# Fitting a minibinder to a RidA family protein

This site poses a problem of mixed chemistry: small hydrophobic patches lie among amides and charged groups on the target's helices and loops. A binder must cover the nonpolar surface without stranding the polar groups.

The target is a RidA family protein from Bacteria candidate phyla: MYKKIILYIIMTTKITAIYPKNAAKPAAPYSPAVQAGNTFYFSGQVALTPNGEFKNETLDTELTQIFTNIEILLSAGNLTKKNIAKVTIYLKDLQDYNAVNIRYAEFLGDITPPARSCFEVAKLPLDAKVEIEIIAVI

The starting binder has 79 residues: MKYSAYARTPEARRYRRLARRLAREFIPYARRNAGRGSTITLLYRFLARELKRRGIRPGNASNLIYEEAKRAYERLMRQ

All structures and binding outcomes here are computed, not measured. Each mutant is made from and compared with the reference, the best design so far. Swaps always name binder residues.

## 1. I40->D

What is the expected affinity change for I40->D?

Result: An increase, so the swap enters the reference. Neither side chain at this helix 3 position steadily touches the target, so any effect is probably indirect. Binder Y44 gains packing against target N98, and binder L47 against target I102, while binder R45 loses its contacts with target G109 and D110.

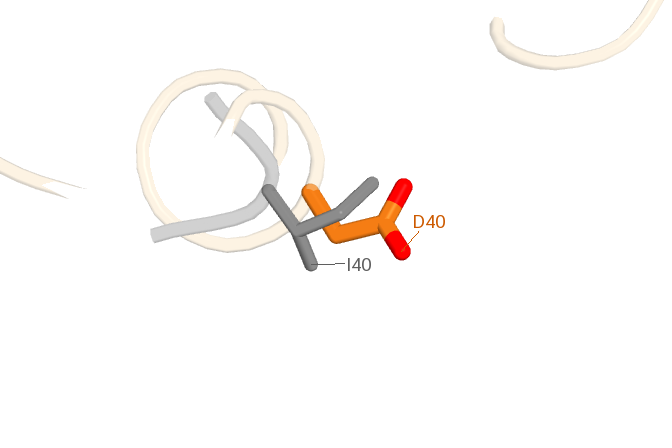
I40->D, with no target residue near enough to draw; close-ups show old side chains gray, new ones orange and target residues blue. In every panel, a dashed line is a polar contact in that particular model; the discussion ignores those that don't recur across predictions.

## 2. P58->A

How does predicted affinity respond to P58->A?

Result: It rises, and the swap is kept. This loop proline lies against target L59, D60, L63 and R103. Alanine gives up L63 but adds a backbone hydrogen bond to D60. Unlike proline, it has a backbone NH to donate, which may explain the gain.

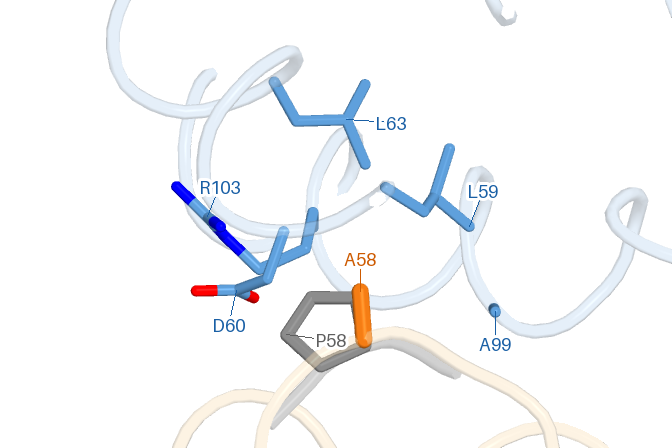
P58->A beside target L59, D60, L63, A99 and R103.

## 3. L51->Y

Should I expect L51->Y to leave binding intact, or change it?

Result: Expect a change, much for the worse. On helix 3, leucine only grazes target I102, whereas tyrosine rests against it. However, binder N63 loses its packing with target D96 and its hydrogen bond to the target N98 backbone. The larger ring may push the partners out of alignment.

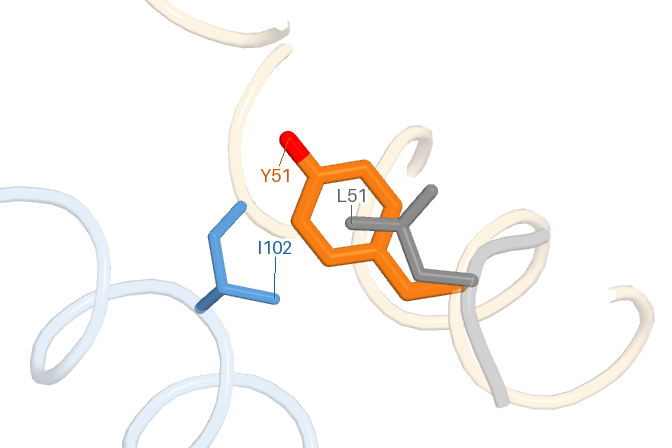
L51->Y beside target I102.

## 4. A48->L

Does A48->L make the modelled association less stable?

Result: Yes, far less stable. This helix 3 alanine sits against target I102 and E106, and with leucine the binder has no reliably predicted placement. The likely reason is that a methyl group fits where a branched side chain cannot.

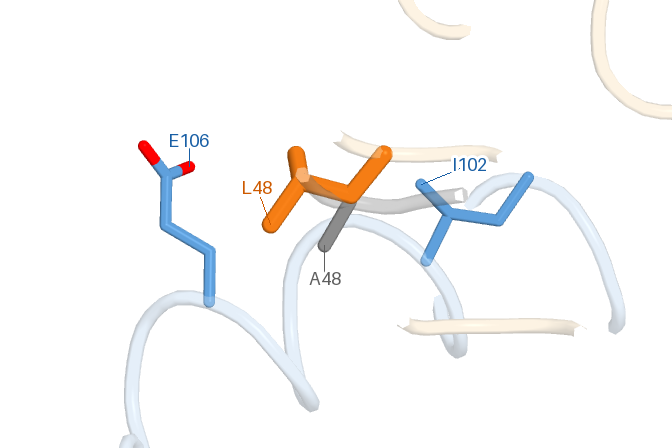
A48->L beside target I102 and E106.

## 5. Y44->S + N63->M

What affinity change is expected for Y44->S + N63->M?

Result: A large decrease. Binder Y44, on helix 3, hydrogen-bonds to target N98 and N101 and covers I102. Binder N63, on helix 4, hydrogen-bonds to the target backbone at Q95, N98 and A99. Serine lacks the ring's reach and methionine lacks the amide, so either could be responsible. The mutant's binding position is too uncertain to interpret.

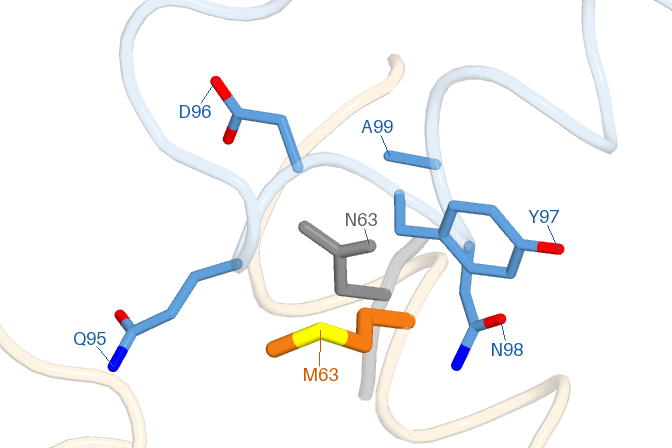
N63->M beside target Q95, D96, Y97, N98 and A99.

## 6. T39->V

What happens to predicted affinity with T39->V?

Result: It holds steady, and the reference stands. Valine replaces a hydroxyl with a methyl on helix 3, where neither residue keeps in contact with the target.

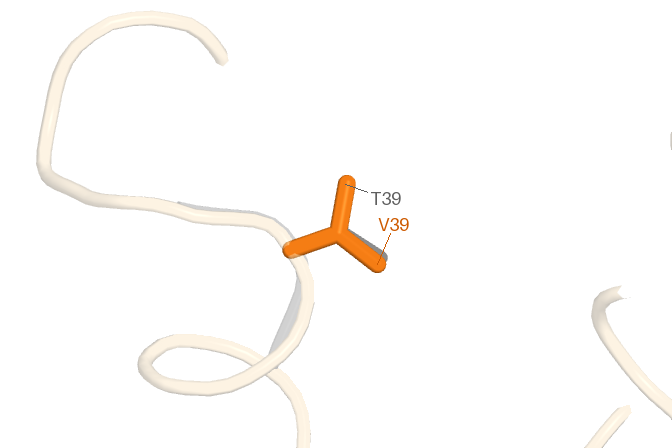
T39->V, with no target residue near enough to draw.

## 7. A58->L

Is A58->L predicted to preserve binding, or alter it?

Result: Alter it, sharply for the worse. Leucine in this loop reaches target I102, but loses target L59 and the backbone hydrogen bond to D60. Binder L47 also loses touch with I102. Leucine still has an NH, so its bulk probably shifts the loop away from the geometry that alanine allows.

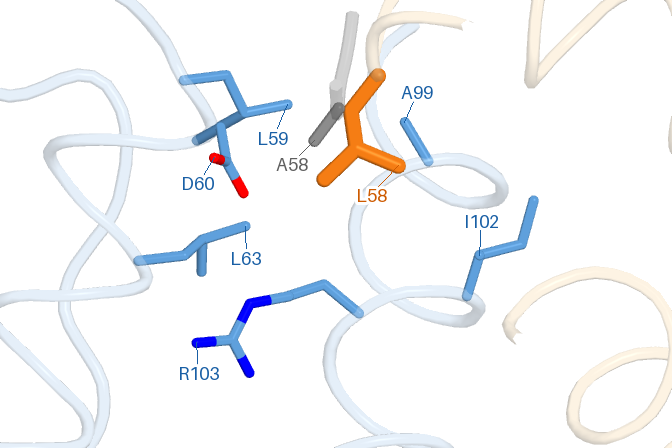
A58->L beside target L59, D60, L63, A99, I102 and R103.

## 8. Y44->D + R57->I

Does Y44->D + R57->I destabilize the predicted complex?

Result: Yes, greatly. Aspartate on helix 3 touches only target N101, giving up both of tyrosine's hydrogen bonds and its cover of I102. In the loop, isoleucine lies against target D60 as arginine does. The contacts point toward the missing tyrosine, though the swaps are not tested separately.

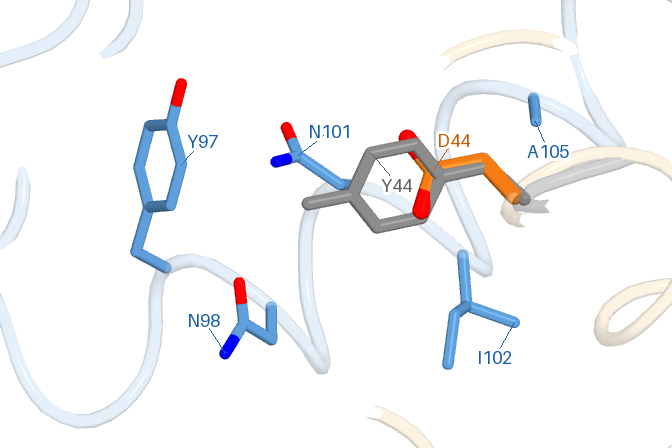
Y44->D beside target Y97, N98, N101, I102 and A105.

## 9. E67->K

What is the expected affinity change for E67->K?

Result: None to speak of, so the swap is not kept. Both side chains on helix 4 merely brush target Q95 and N98. Despite some rearranged contacts at binder N63, charge seems to matter little at this edge.

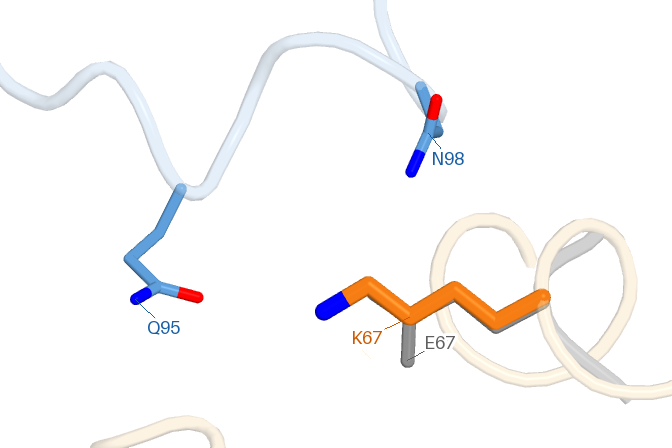
E67->K beside target Q95 and N98.

## 10. Y66->R

How does Y66->R affect predicted affinity?

Result: It stays about level, and the reference is unchanged. Arginine takes over tyrosine's packing against target N98, suggesting that this helix 4 contact does not require an aromatic ring.

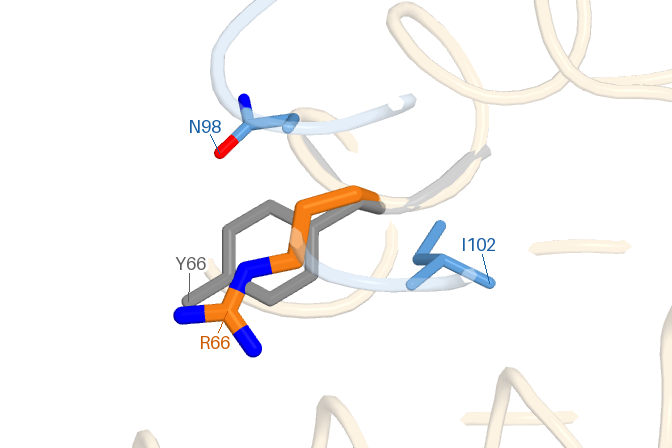
Y66->R beside target N98 and I102.

## 11. G59->V

Should I expect G59->V to leave binding as it is?

Result: No, expect it to weaken. This loop glycine lightly touches target L59 and A99, while valine presses against both and target D96. Meanwhile, binder A58 loses target L59, and binder R57 approaches the likewise positive target R103. Valine may distort a loop that relies on glycine's small size and backbone freedom.

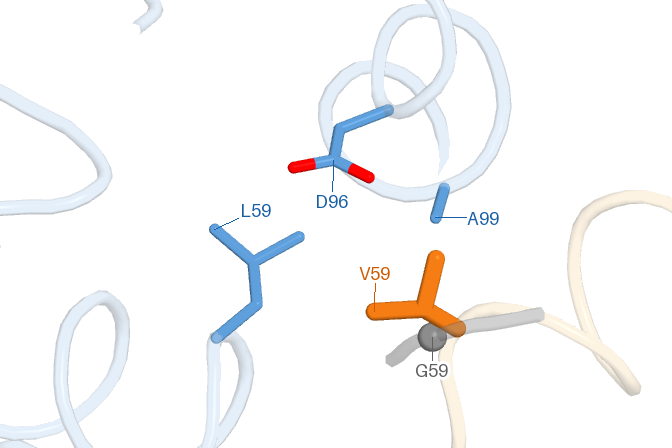
G59->V beside target L59, D96 and A99.

## 12. Y44->A + L47->K

Does Y44->A + L47->K make the computed association less stable?

Result: Yes, much less. Both original helix 3 residues cover target I102, and the mutant yields no trustworthy bound arrangement. Alanine removes the ring and its hydrogen bonds, while lysine brings charge to a nonpolar contact. Either change, or both, could account for the loss.

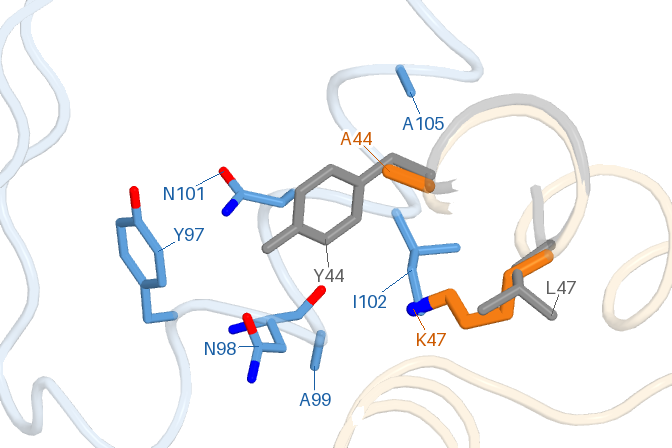
Y44->A + L47->K laid onto the earlier design's pose, beside target Y97, N98, A99, N101, I102 and A105.

## 13. E67->Y

What affinity change is expected for E67->Y?

Result: A decrease. Glutamate on helix 4 skims target Q95 and N98, and tyrosine makes no lasting contact. Losing so faint a touch does not readily explain the drop, nor does charge, since lysine is tolerated.

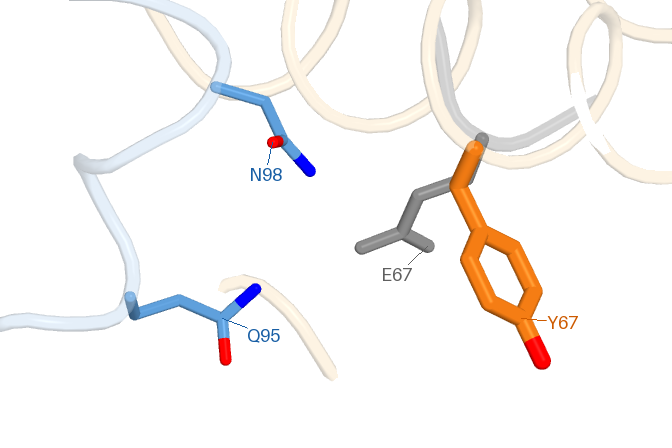
E67->Y beside target Q95 and N98.

## 14. R57->H

What does R57->H do to predicted affinity?

Result: It holds steady, so arginine stays. Histidine keeps this loop position against target D60 and adds a hydrogen bond to it. An exposed bond competes with water, which may be why it brings no clear gain.

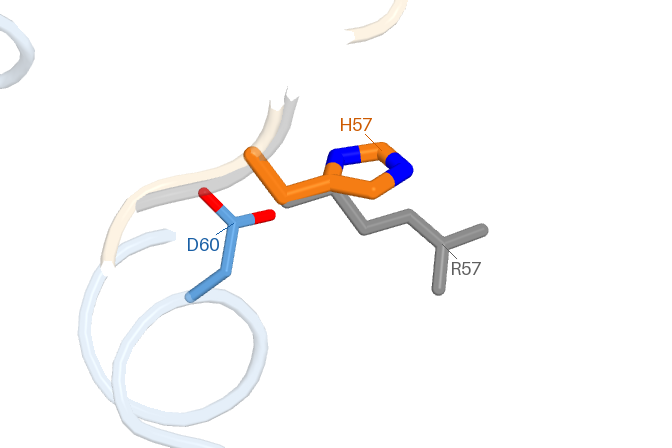
R57->H beside target D60.

## 15. L47->G + R57->A

Is L47->G + R57->A expected to leave binding intact, or change it?

Result: Change it, for the worse. Glycine nearly abandons leucine's contact with target I102 and may also loosen helix 3. Alanine in the loop still touches target D60. Lost hydrophobic cover is a plausible cause, but the two effects cannot be separated.

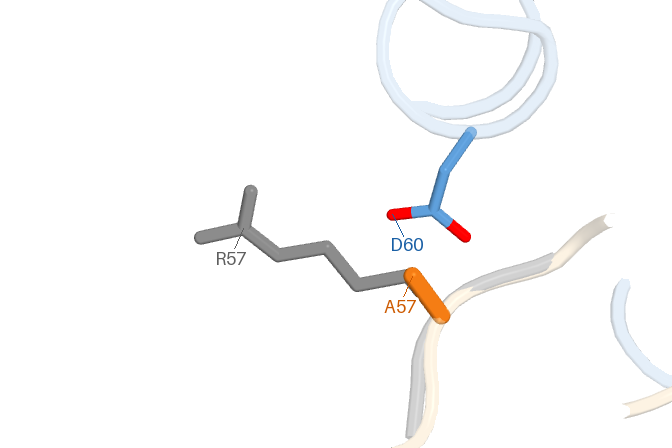
R57->A beside target D60.

## 16. R57->S + S62->T

Does R57->S + S62->T make the modelled complex less stable?

Result: Yes, it becomes less stable. The loop serine still meets target D60, and threonine on helix 4 still meets target A99. Binder K52 gains packing with target E106, while binder A58 loses target L59. These small shifts do not reveal which swap is costly.

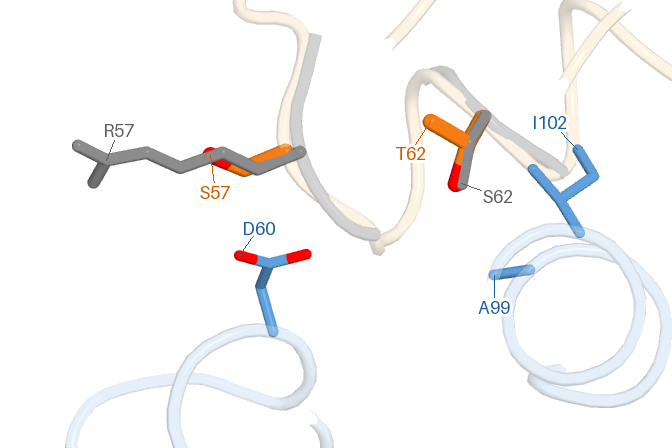
R57->S + S62->T beside target D60, A99 and I102.

## 17. K52->R + Y66->A

What is the expected affinity change for K52->R + Y66->A?

Result: An increase, and both swaps are kept. Arginine on helix 3 preserves the salt bridge to target E106, and alanine on helix 4 still touches target N98. Binder R45 regains packing with target D110 and binder N63 adds a hydrogen bond to target D96, though binder Y44 loses packing with N98. The binder may settle differently, but neither swap can be credited alone.

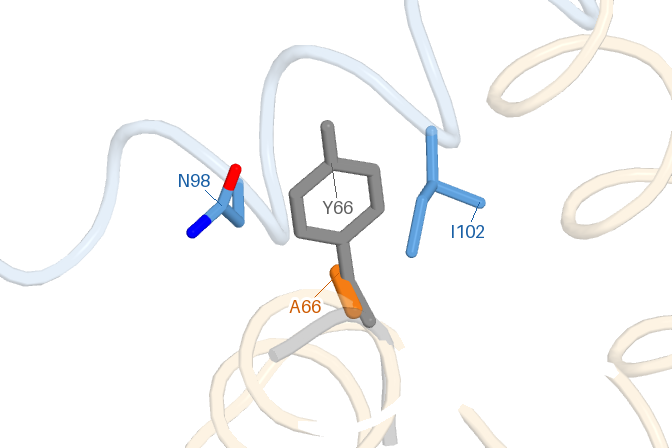
Y66->A beside target N98 and I102.

## What does this target want?

The best design carries I40->D + P58->A + K52->R + Y66->A. It has a confidently modelled interface and is predicted to bind far better than the starting binder.

Its sequence is: MKYSAYARTPEARRYRRLARRLAREFIPYARRNAGRGSTDTLLYRFLARELRRRGIRAGNASNLIAEEAKRAYERLMRQ

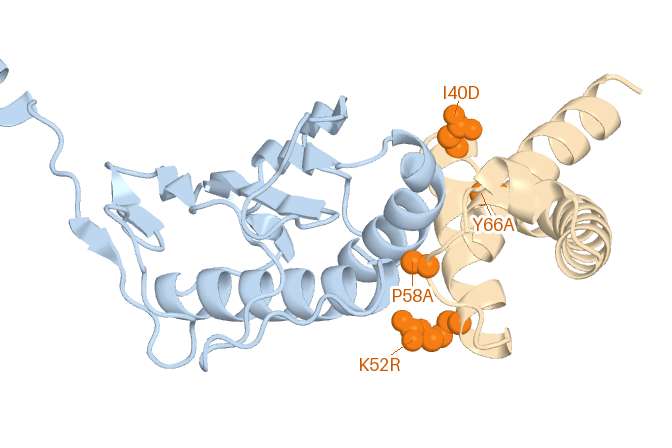
The final complex, with the target pale blue, the binder pale orange and side chains that differ from the start as orange spheres.

The predictions favor close-fitting cover of target I102 by binder Y44, L47 and a small A48. Around it, they favor polar partners: the Y44 hydroxyl for target N98 and N101, the binder N63 amide for target D96 and the nearby backbone, and a positive residue at binder 52 for target E106. Support for Y44, L47 and N63 comes from contacts and paired swaps, so their individual worth is uncertain.

In the binder's loop, the predictions favor alanine at 58, with its backbone bonded to target D60, and glycine at 59. Binder 40 does better with aspartate than isoleucine despite having no steady target contact, while 39, 57, 66 and 67 tolerate some substitution.

The main thing to avoid is extra bulk at binder 48, 51, 58 and 59. Larger side chains there lower predicted affinity even when they touch more of the target.